Designing a minibinder for a Ribonuclease R winged-helix domain

The binder covers a surface made of a helix and the neighbouring strands and loops, where methionine and valine side chains lie among serines and charged residues. This surface belongs to the target, a Ribonuclease R winged-helix domain-containing protein from Pseudomonadota.

Target sequence: MGLAEHKREDRRLLILKALASENDYAISDMVIRSMLREYGHSESADTIRTDIAWLDEQGLVTSERVGVATVAIITDRGLDVANGHSIVPGVRRPRPGECNG

Starting binder, a helical protein of 94 residues: SDAELIEFLEEFLEFLEYLLEELEENEEPIGILIRVVAKFFRYLSKYFDDDEEFRRMFRKVRYVNPGSRKEVQRKALEDAIRLIRRLLRELRSR

Backbone model:
Amino acid sequence: MGLAEHKREDRRLLILKALASENDYAISDMVIRSMLREYGHSESADTIRTDIAWLDEQGLVTSERVGVATVAIITDRGLDVANGHSIVPGVRRPRPGECNG
Amino acid sequence: SDAELIEFLEEFLEFLEYLLEELEENEEPIGILIRVVAKFFRYLSKYFDDDEEFRRMFRKVRYVNPGSRKEVQRKALEDAIRLIRRLLRELRSR
Repeated sequence: MGLAEHKREDRRLLILKALASENDYAISDMVIRSMLREYGHSESADTIRTDIAWLDEQGLVTSERVGVATVAIITDRGLDVANGHSIVPGVRRPRPGECNG
Repeated sequence: SDAELIEFLEEFLEFLEYLLEELEENEEPIGILIRVVAKFFRYLSKYFDDDEEFRRMFRKVRYVNPGSRKEVQRKALEDAIRLIRRLLRELRSR
């Protein structure tokens, strides 16, 4: 697995974790992008929206375009992946202990 | 960076304007989307927590909910738009 693939898998897990930590399990791509930048993933808006679309295709989030924003909501299956209870190829597996926080 | 924050605020402003237009065209509240607005403000608080108008608006959006009357939601969106426009002007003038 190349460095770019590893970064993409890590980014996707971080998106799921960001959503899982919200009271309503929903945030916009704009907030997700800004949060990921803080974790060392300085990505274009298109890259973040592509990841959200991919996660949607896998049934891990649902998403809706609202004006210029894409609003994402994590699904029950997405929560399982974020917490390490399920494995989806293309998403990094959380390490032991990572899911408590 | 200021450039990244300006971009974020420009996109947030466009989102707010869209929501206000939707609220005016429909008789019903915007639902979960008003809570999404509050999450934009929570993110922004790391940059603007010393601005009194920002702090007041952030407090207000946390109390406005999907069940709030249309007029309450409209006022909150209008106030938020005014605030974000001011913050953009200040950042762009630096």

All structures and binding outcomes here are computer predictions, not measurements. Each step mutates the incumbent, meaning the best binder so far, and is judged against it.

Step 1. What follows from mutating E to D at position 14 and F to I at position 15, in the binder's first helix? Prediction: Computed binding drops sharply, and the starting design stays. E14 originally rests against target V68, and F15 against target V66 and A69. The mutant cannot be placed reliably on the target. Smaller side chains may cover this nonpolar patch poorly, but this step cannot separate the two mutations.

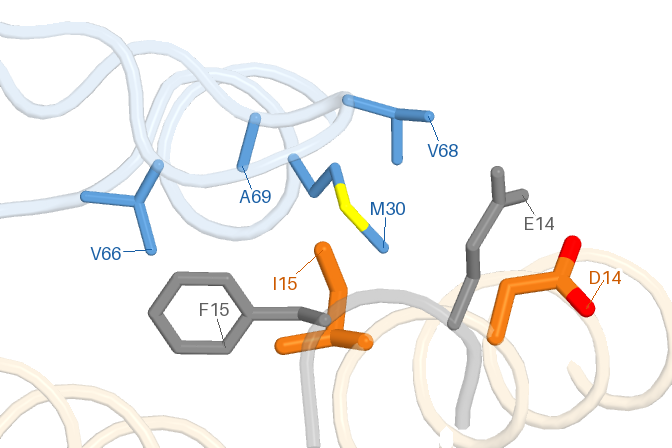
E to D at position 14 and F to I at position 15 near target M30, V66, V68 and A69, with old side chains gray, new ones orange and target residues blue. Each close-up shows one of several predicted models, with close polar atoms joined by dashes; the text counts only contacts that most of the models share.

Step 2. How does F to M at position 12, in the same helix, fare? Prediction: The mutant is expected to bind more weakly and is dropped. Both side chains only graze target M30, so the contacts do not explain the loss. The ring may help support the binder's own fold.

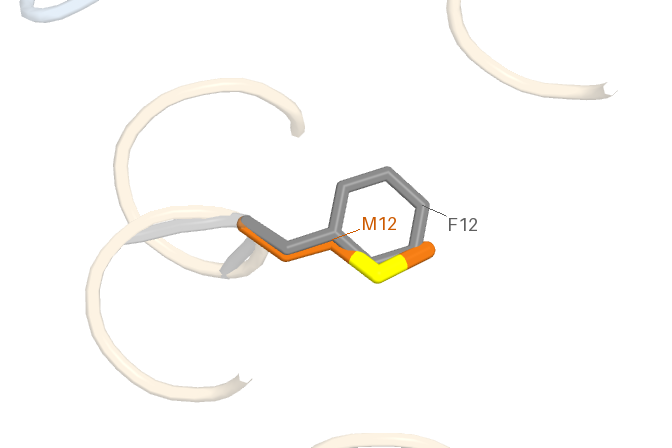
F to M at position 12, with no target residue near enough to draw.

Step 3. What does E to D at position 14 do alone? Prediction: It underperforms in silico and is discarded. Aspartate keeps the charge but is a methylene shorter, and it loses steady contact with target V68. Binder E4 also loses its packing and salt bridge with target R37. The loss is smaller than in step 1, suggesting that isoleucine at position 15 adds harm there.

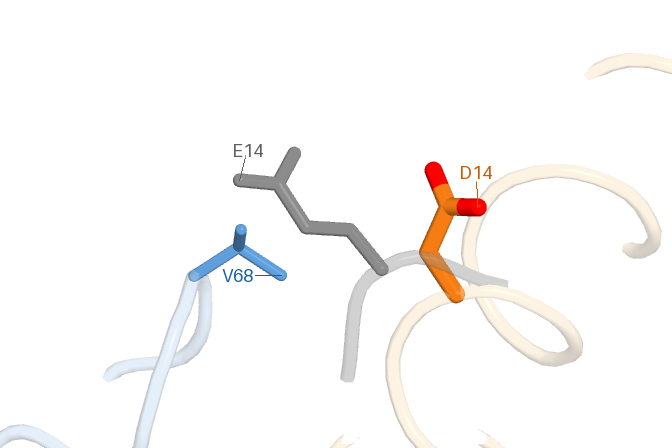
E to D at position 14, beside target V68.

Step 4. What about E to L at position 11 with E to M at position 14, both in the first helix? Prediction: Computed binding is about level, so the incumbent stays. L11 and M14 lie against target M30 and V68 respectively, as the glutamates do, so neither contact seems to need a charge. Elsewhere, binder E4 parts from target R37 and binder F8 from target V31, which might offset any benefit.

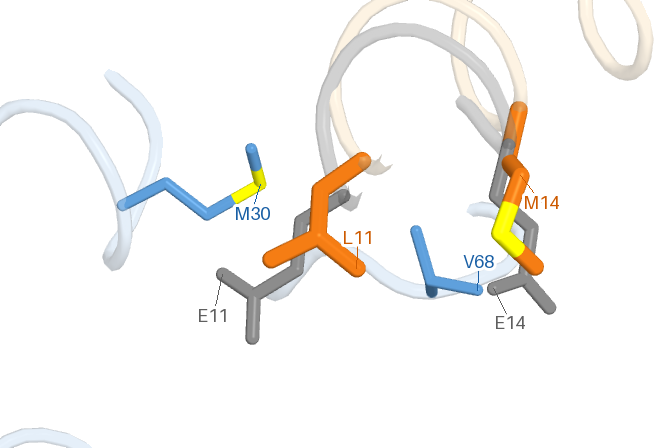
E to L at position 11 and E to M at position 14, with target M30 and V68.

Step 5. What is the effect of Y to M at position 18, further along the first helix? Prediction: There is a large predicted loss, and tyrosine stays. Its ring lies against target V66 and G67, where a strand runs into a loop, while the mutant has no dependable bound position. Glycine leaves the backbone exposed, and a flat ring probably covers it better than a flexible chain.

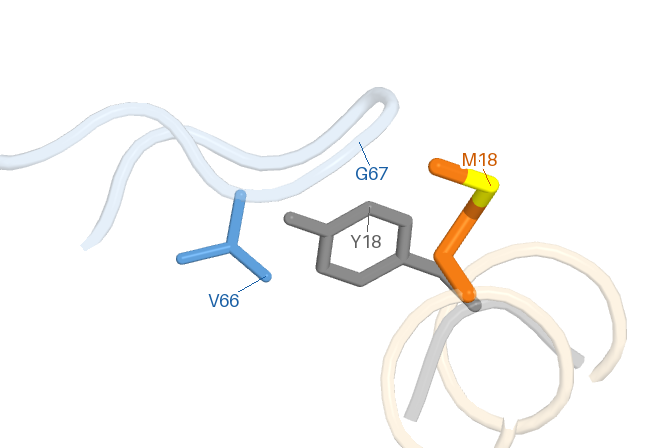
Y to M at position 18, next to target V66 and G67.

Step 6. How does the binder respond to F to I at position 12? Prediction: Computed binding goes down, and the mutation is rejected. F12 only skims target M30, yet with isoleucine the binder's placement becomes uncertain. Since methionine also loses ground here, hydrophobicity alone seems insufficient, and the ring's size or shape may matter.

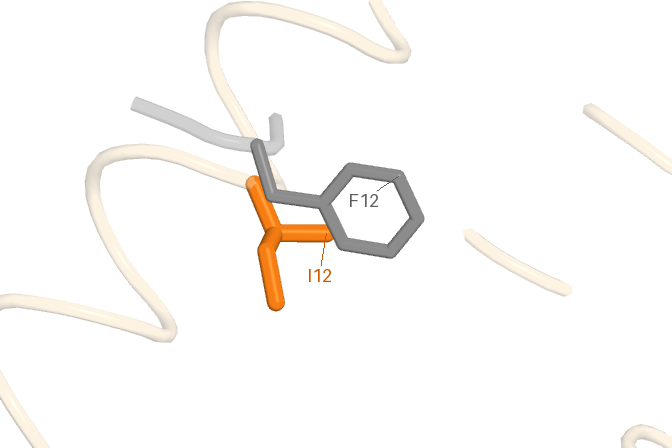
F to I at position 12, with no target residue within drawing range.

Step 7. What comes of E to Q at position 4, in the first helix, with F to H at position 40, in the second? Prediction: The pair is predicted to bind more tightly and becomes the incumbent. Q4 still leans on target R37 but gives up the salt bridge. Where F40 simply packs against target S28, M30 and V31, H40 hydrogen bonds to S28 and keeps the other contacts. Binder F15 also gains target M30. A polar ring plausibly suits this partly polar spot, though neither mutation is tested alone.

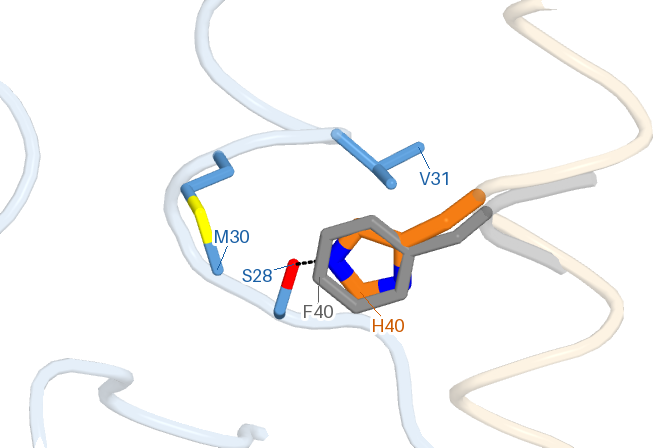
F to H at position 40, among target S28, M30 and V31.

Step 8. What happens with F to R at position 8, in the first helix, and I to H at position 32, in the second? Prediction: Modelled binding is far weaker, and neither is kept. F8 covers target M30 and V31, whereas R8 hydrogen bonds to target S34 and brings its positive charge near target R37. Binder Q4 loses contact with R37 too. Position 32 merely trades a faint contact with target D24 for one with target E64. Lost nonpolar packing and repulsion at position 8 are the likelier causes, although the pairing leaves this open.

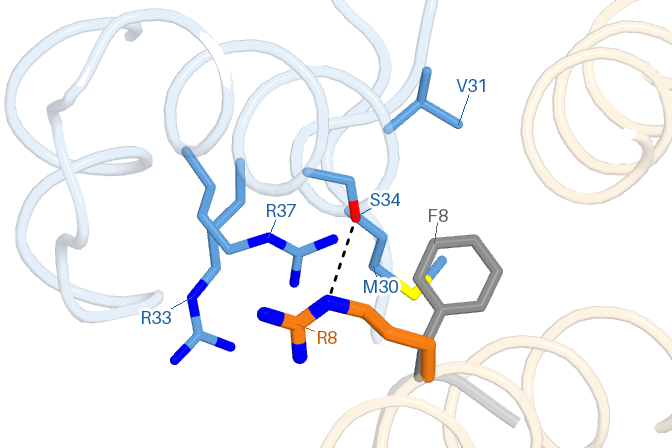
F to R at position 8, facing target M30, V31, S34 and R37.

Step 9. Does E to D at position 11 make a difference? Prediction: Computed binding hardly moves, and the incumbent stands. The shorter aspartate still reaches target M30, which may be why this position tolerates a swap that position 14 does not.

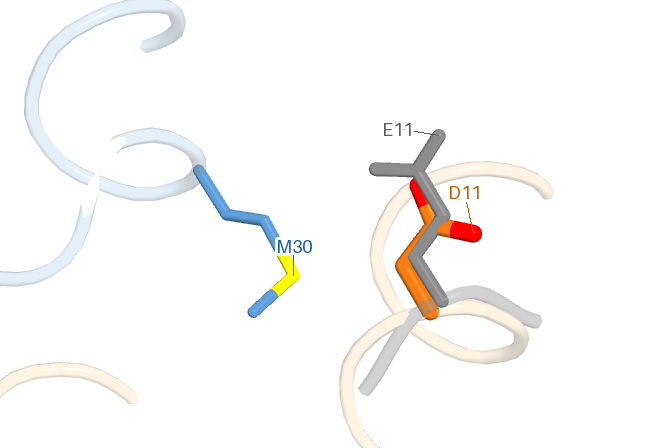
E to D at position 11, beside target M30.

Step 10. Where does F to V at position 15 lead? Prediction: The mutant underperforms heavily in silico and is set aside. F15 spans target M30, V66 and A69, linking the helix to the strands, while valine only brushes these residues and target V68. Together with step 1, this suggests that smaller, branched side chains cannot fill the ring's space.

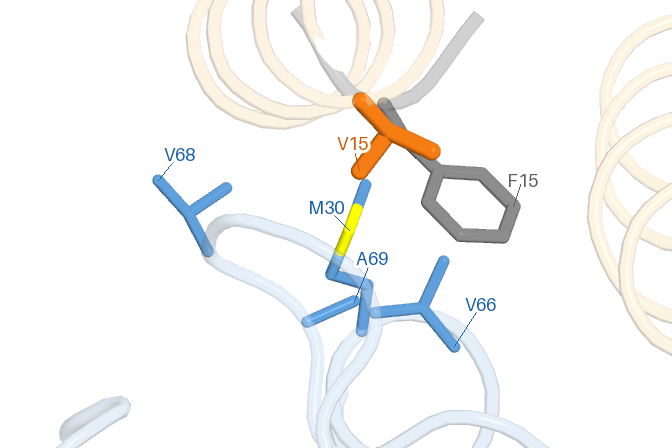
F to V at position 15, with target M30, V66, V68 and A69.

Step 11. How does Y to E at position 43, in the second helix, compare? Prediction: Computed binding goes up, giving a new incumbent. Tyrosine rests on target S34. Glutamate keeps that contact, adds a hydrogen bond to S34 and reaches target V31. These additions apparently outweigh the cost of placing a negative charge near target E38.

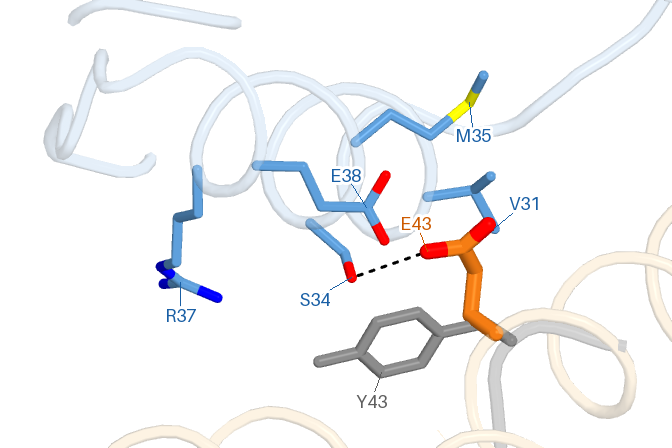
Y to E at position 43, near target V31, S34 and E38.

Step 12. What does I to T at position 84, in the fourth helix, do? Prediction: Predicted binding is essentially unchanged, and the mutation is not adopted. Neither side chain has a lasting contact with the target, which fits the outcome.

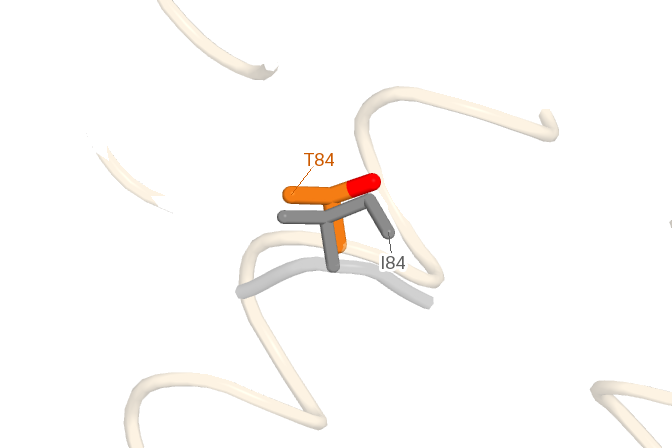
I to T at position 84, with no target residue close enough to show.

Step 13. And S to A at position 93, near the end of that helix? Prediction: It roughly ties with the incumbent in silico, so serine stays. Alanine generally favors helices, but neither residue steadily engages the target from here.

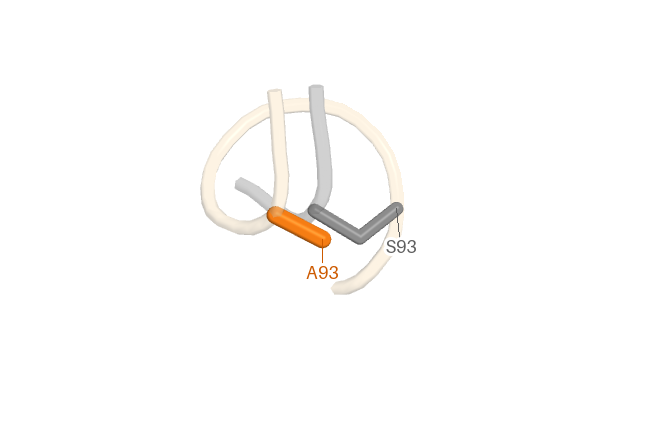
S to A at position 93, with no target residue in view.

Step 14. What results from E to D at position 11 plus L to F at position 33, in the second helix? Prediction: There is no clear predicted gain or loss, and the incumbent remains. D11 keeps target M30. F33 retains leucine's contact with target V66 and adds target V71, but binder V36 loses V71 and binder F15 loses M30. The larger ring may just redistribute the packing.

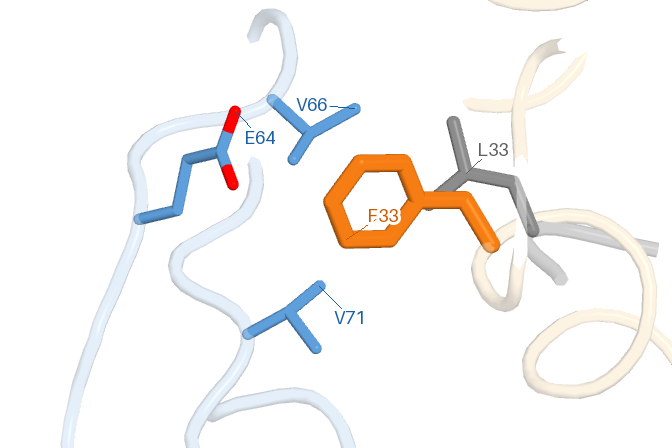
L to F at position 33, with target E64, V66 and V71.

Step 15. How do E to L at position 11 and R to G at position 35, in the second helix, fare together? Prediction: They outperform the incumbent in silico, and both are carried forward. Leucine takes over glutamate's contact with target M30, a natural nonpolar match. Position 35 only grazes target D24 before and after, and binder K39 loses a salt bridge to target E22. The contacts do not clearly explain the gain, and since L11 also appears in the neutral step 4, neither mutation can take sole credit.

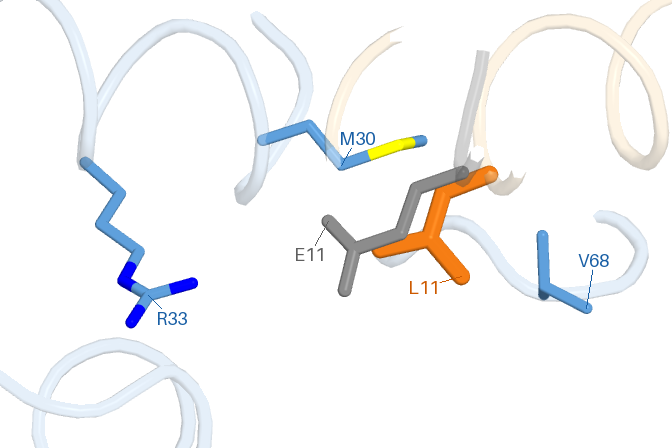
E to L at position 11, near target M30, R33 and V68.

Step 16. What is the outcome of K to Y at position 39, in the second helix? Prediction: The mutant is predicted to bind much more weakly, so lysine stays. K39 lies along target E22, A26 and I27, forms a salt bridge with target D24 and hydrogen bonds to the backbone of A26. Tyrosine packs against target E22, Y25, I27 and V31 but makes neither polar link. Its bulk seems a poor substitute for lysine's charged tip beside this acidic loop.

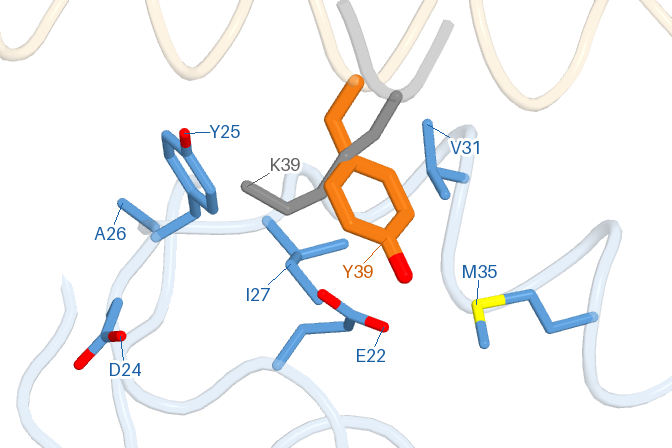
K to Y at position 39, among target E22, D24, Y25, A26, I27 and V31.

Step 17. What follows from L to Q at position 33 with K to A at position 39? Prediction: Computed binding falls, and the incumbent holds. Q33 keeps leucine's contact with target V66 and adds a hydrogen bond to target E64. A39 loses lysine's polar links and scarcely reaches the target, while binder F8 gains target S34 and binder V36 gains target I27. Losing lysine probably drives the decline, and the new contacts may soften it, but neither mutation is isolated.

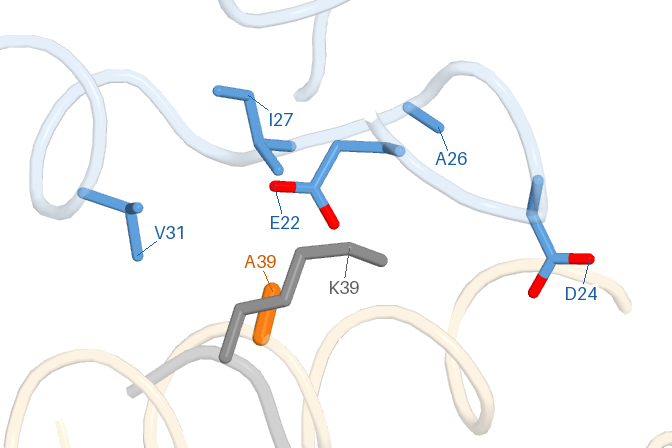
K to A at position 39, with target E22, D24, A26, I27 and V31.

The best design overall comes from step 15 and is predicted to bind far more tightly than the start. It carries E to Q at position 4, E to L at position 11, R to G at position 35, F to H at position 40 and Y to E at position 43.

Final sequence: SDAQLIEFLELFLEFLEYLLEELEENEEPIGILIGVVAKHFRELSKYFDDDEEFRRMFRKVRYVNPGSRKEVQRKALEDAIRLIRRLLRELRSR

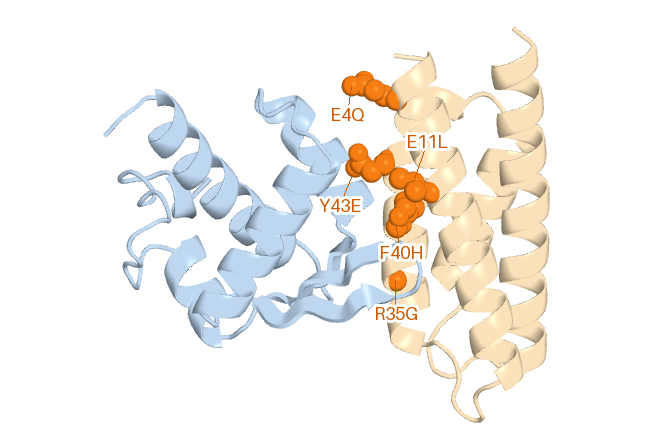
The final complex, with the target pale blue, the binder pale orange and side chains that differ from the start as orange spheres.

Against this target, the predictions favor aromatic rings along the binder's first helix: F8 over target M30 and V31, F15 across target M30, V66 and A69, and Y18 on target V66 and G67. Position 14 appears to need enough length to reach target V68, while position 11 accepts an acidic residue or leucine.

On the second helix, they favor polar side chains with specific partners: K39 for target D24 and the A26 backbone, E43 for target S34 and, on the evidence of a paired mutation, H40 for target S28. Binder L33 and V36 cover target V66 and V71. Binder E7, R42 and K46 form salt bridges with target R33, E22 and E38 respectively, though their importance is untested.

The predictions argue against shrinking positions 14 and 15, removing the rings at positions 12 and 18, replacing K39 and, less certainly, putting a positive charge at position 8 near target R37.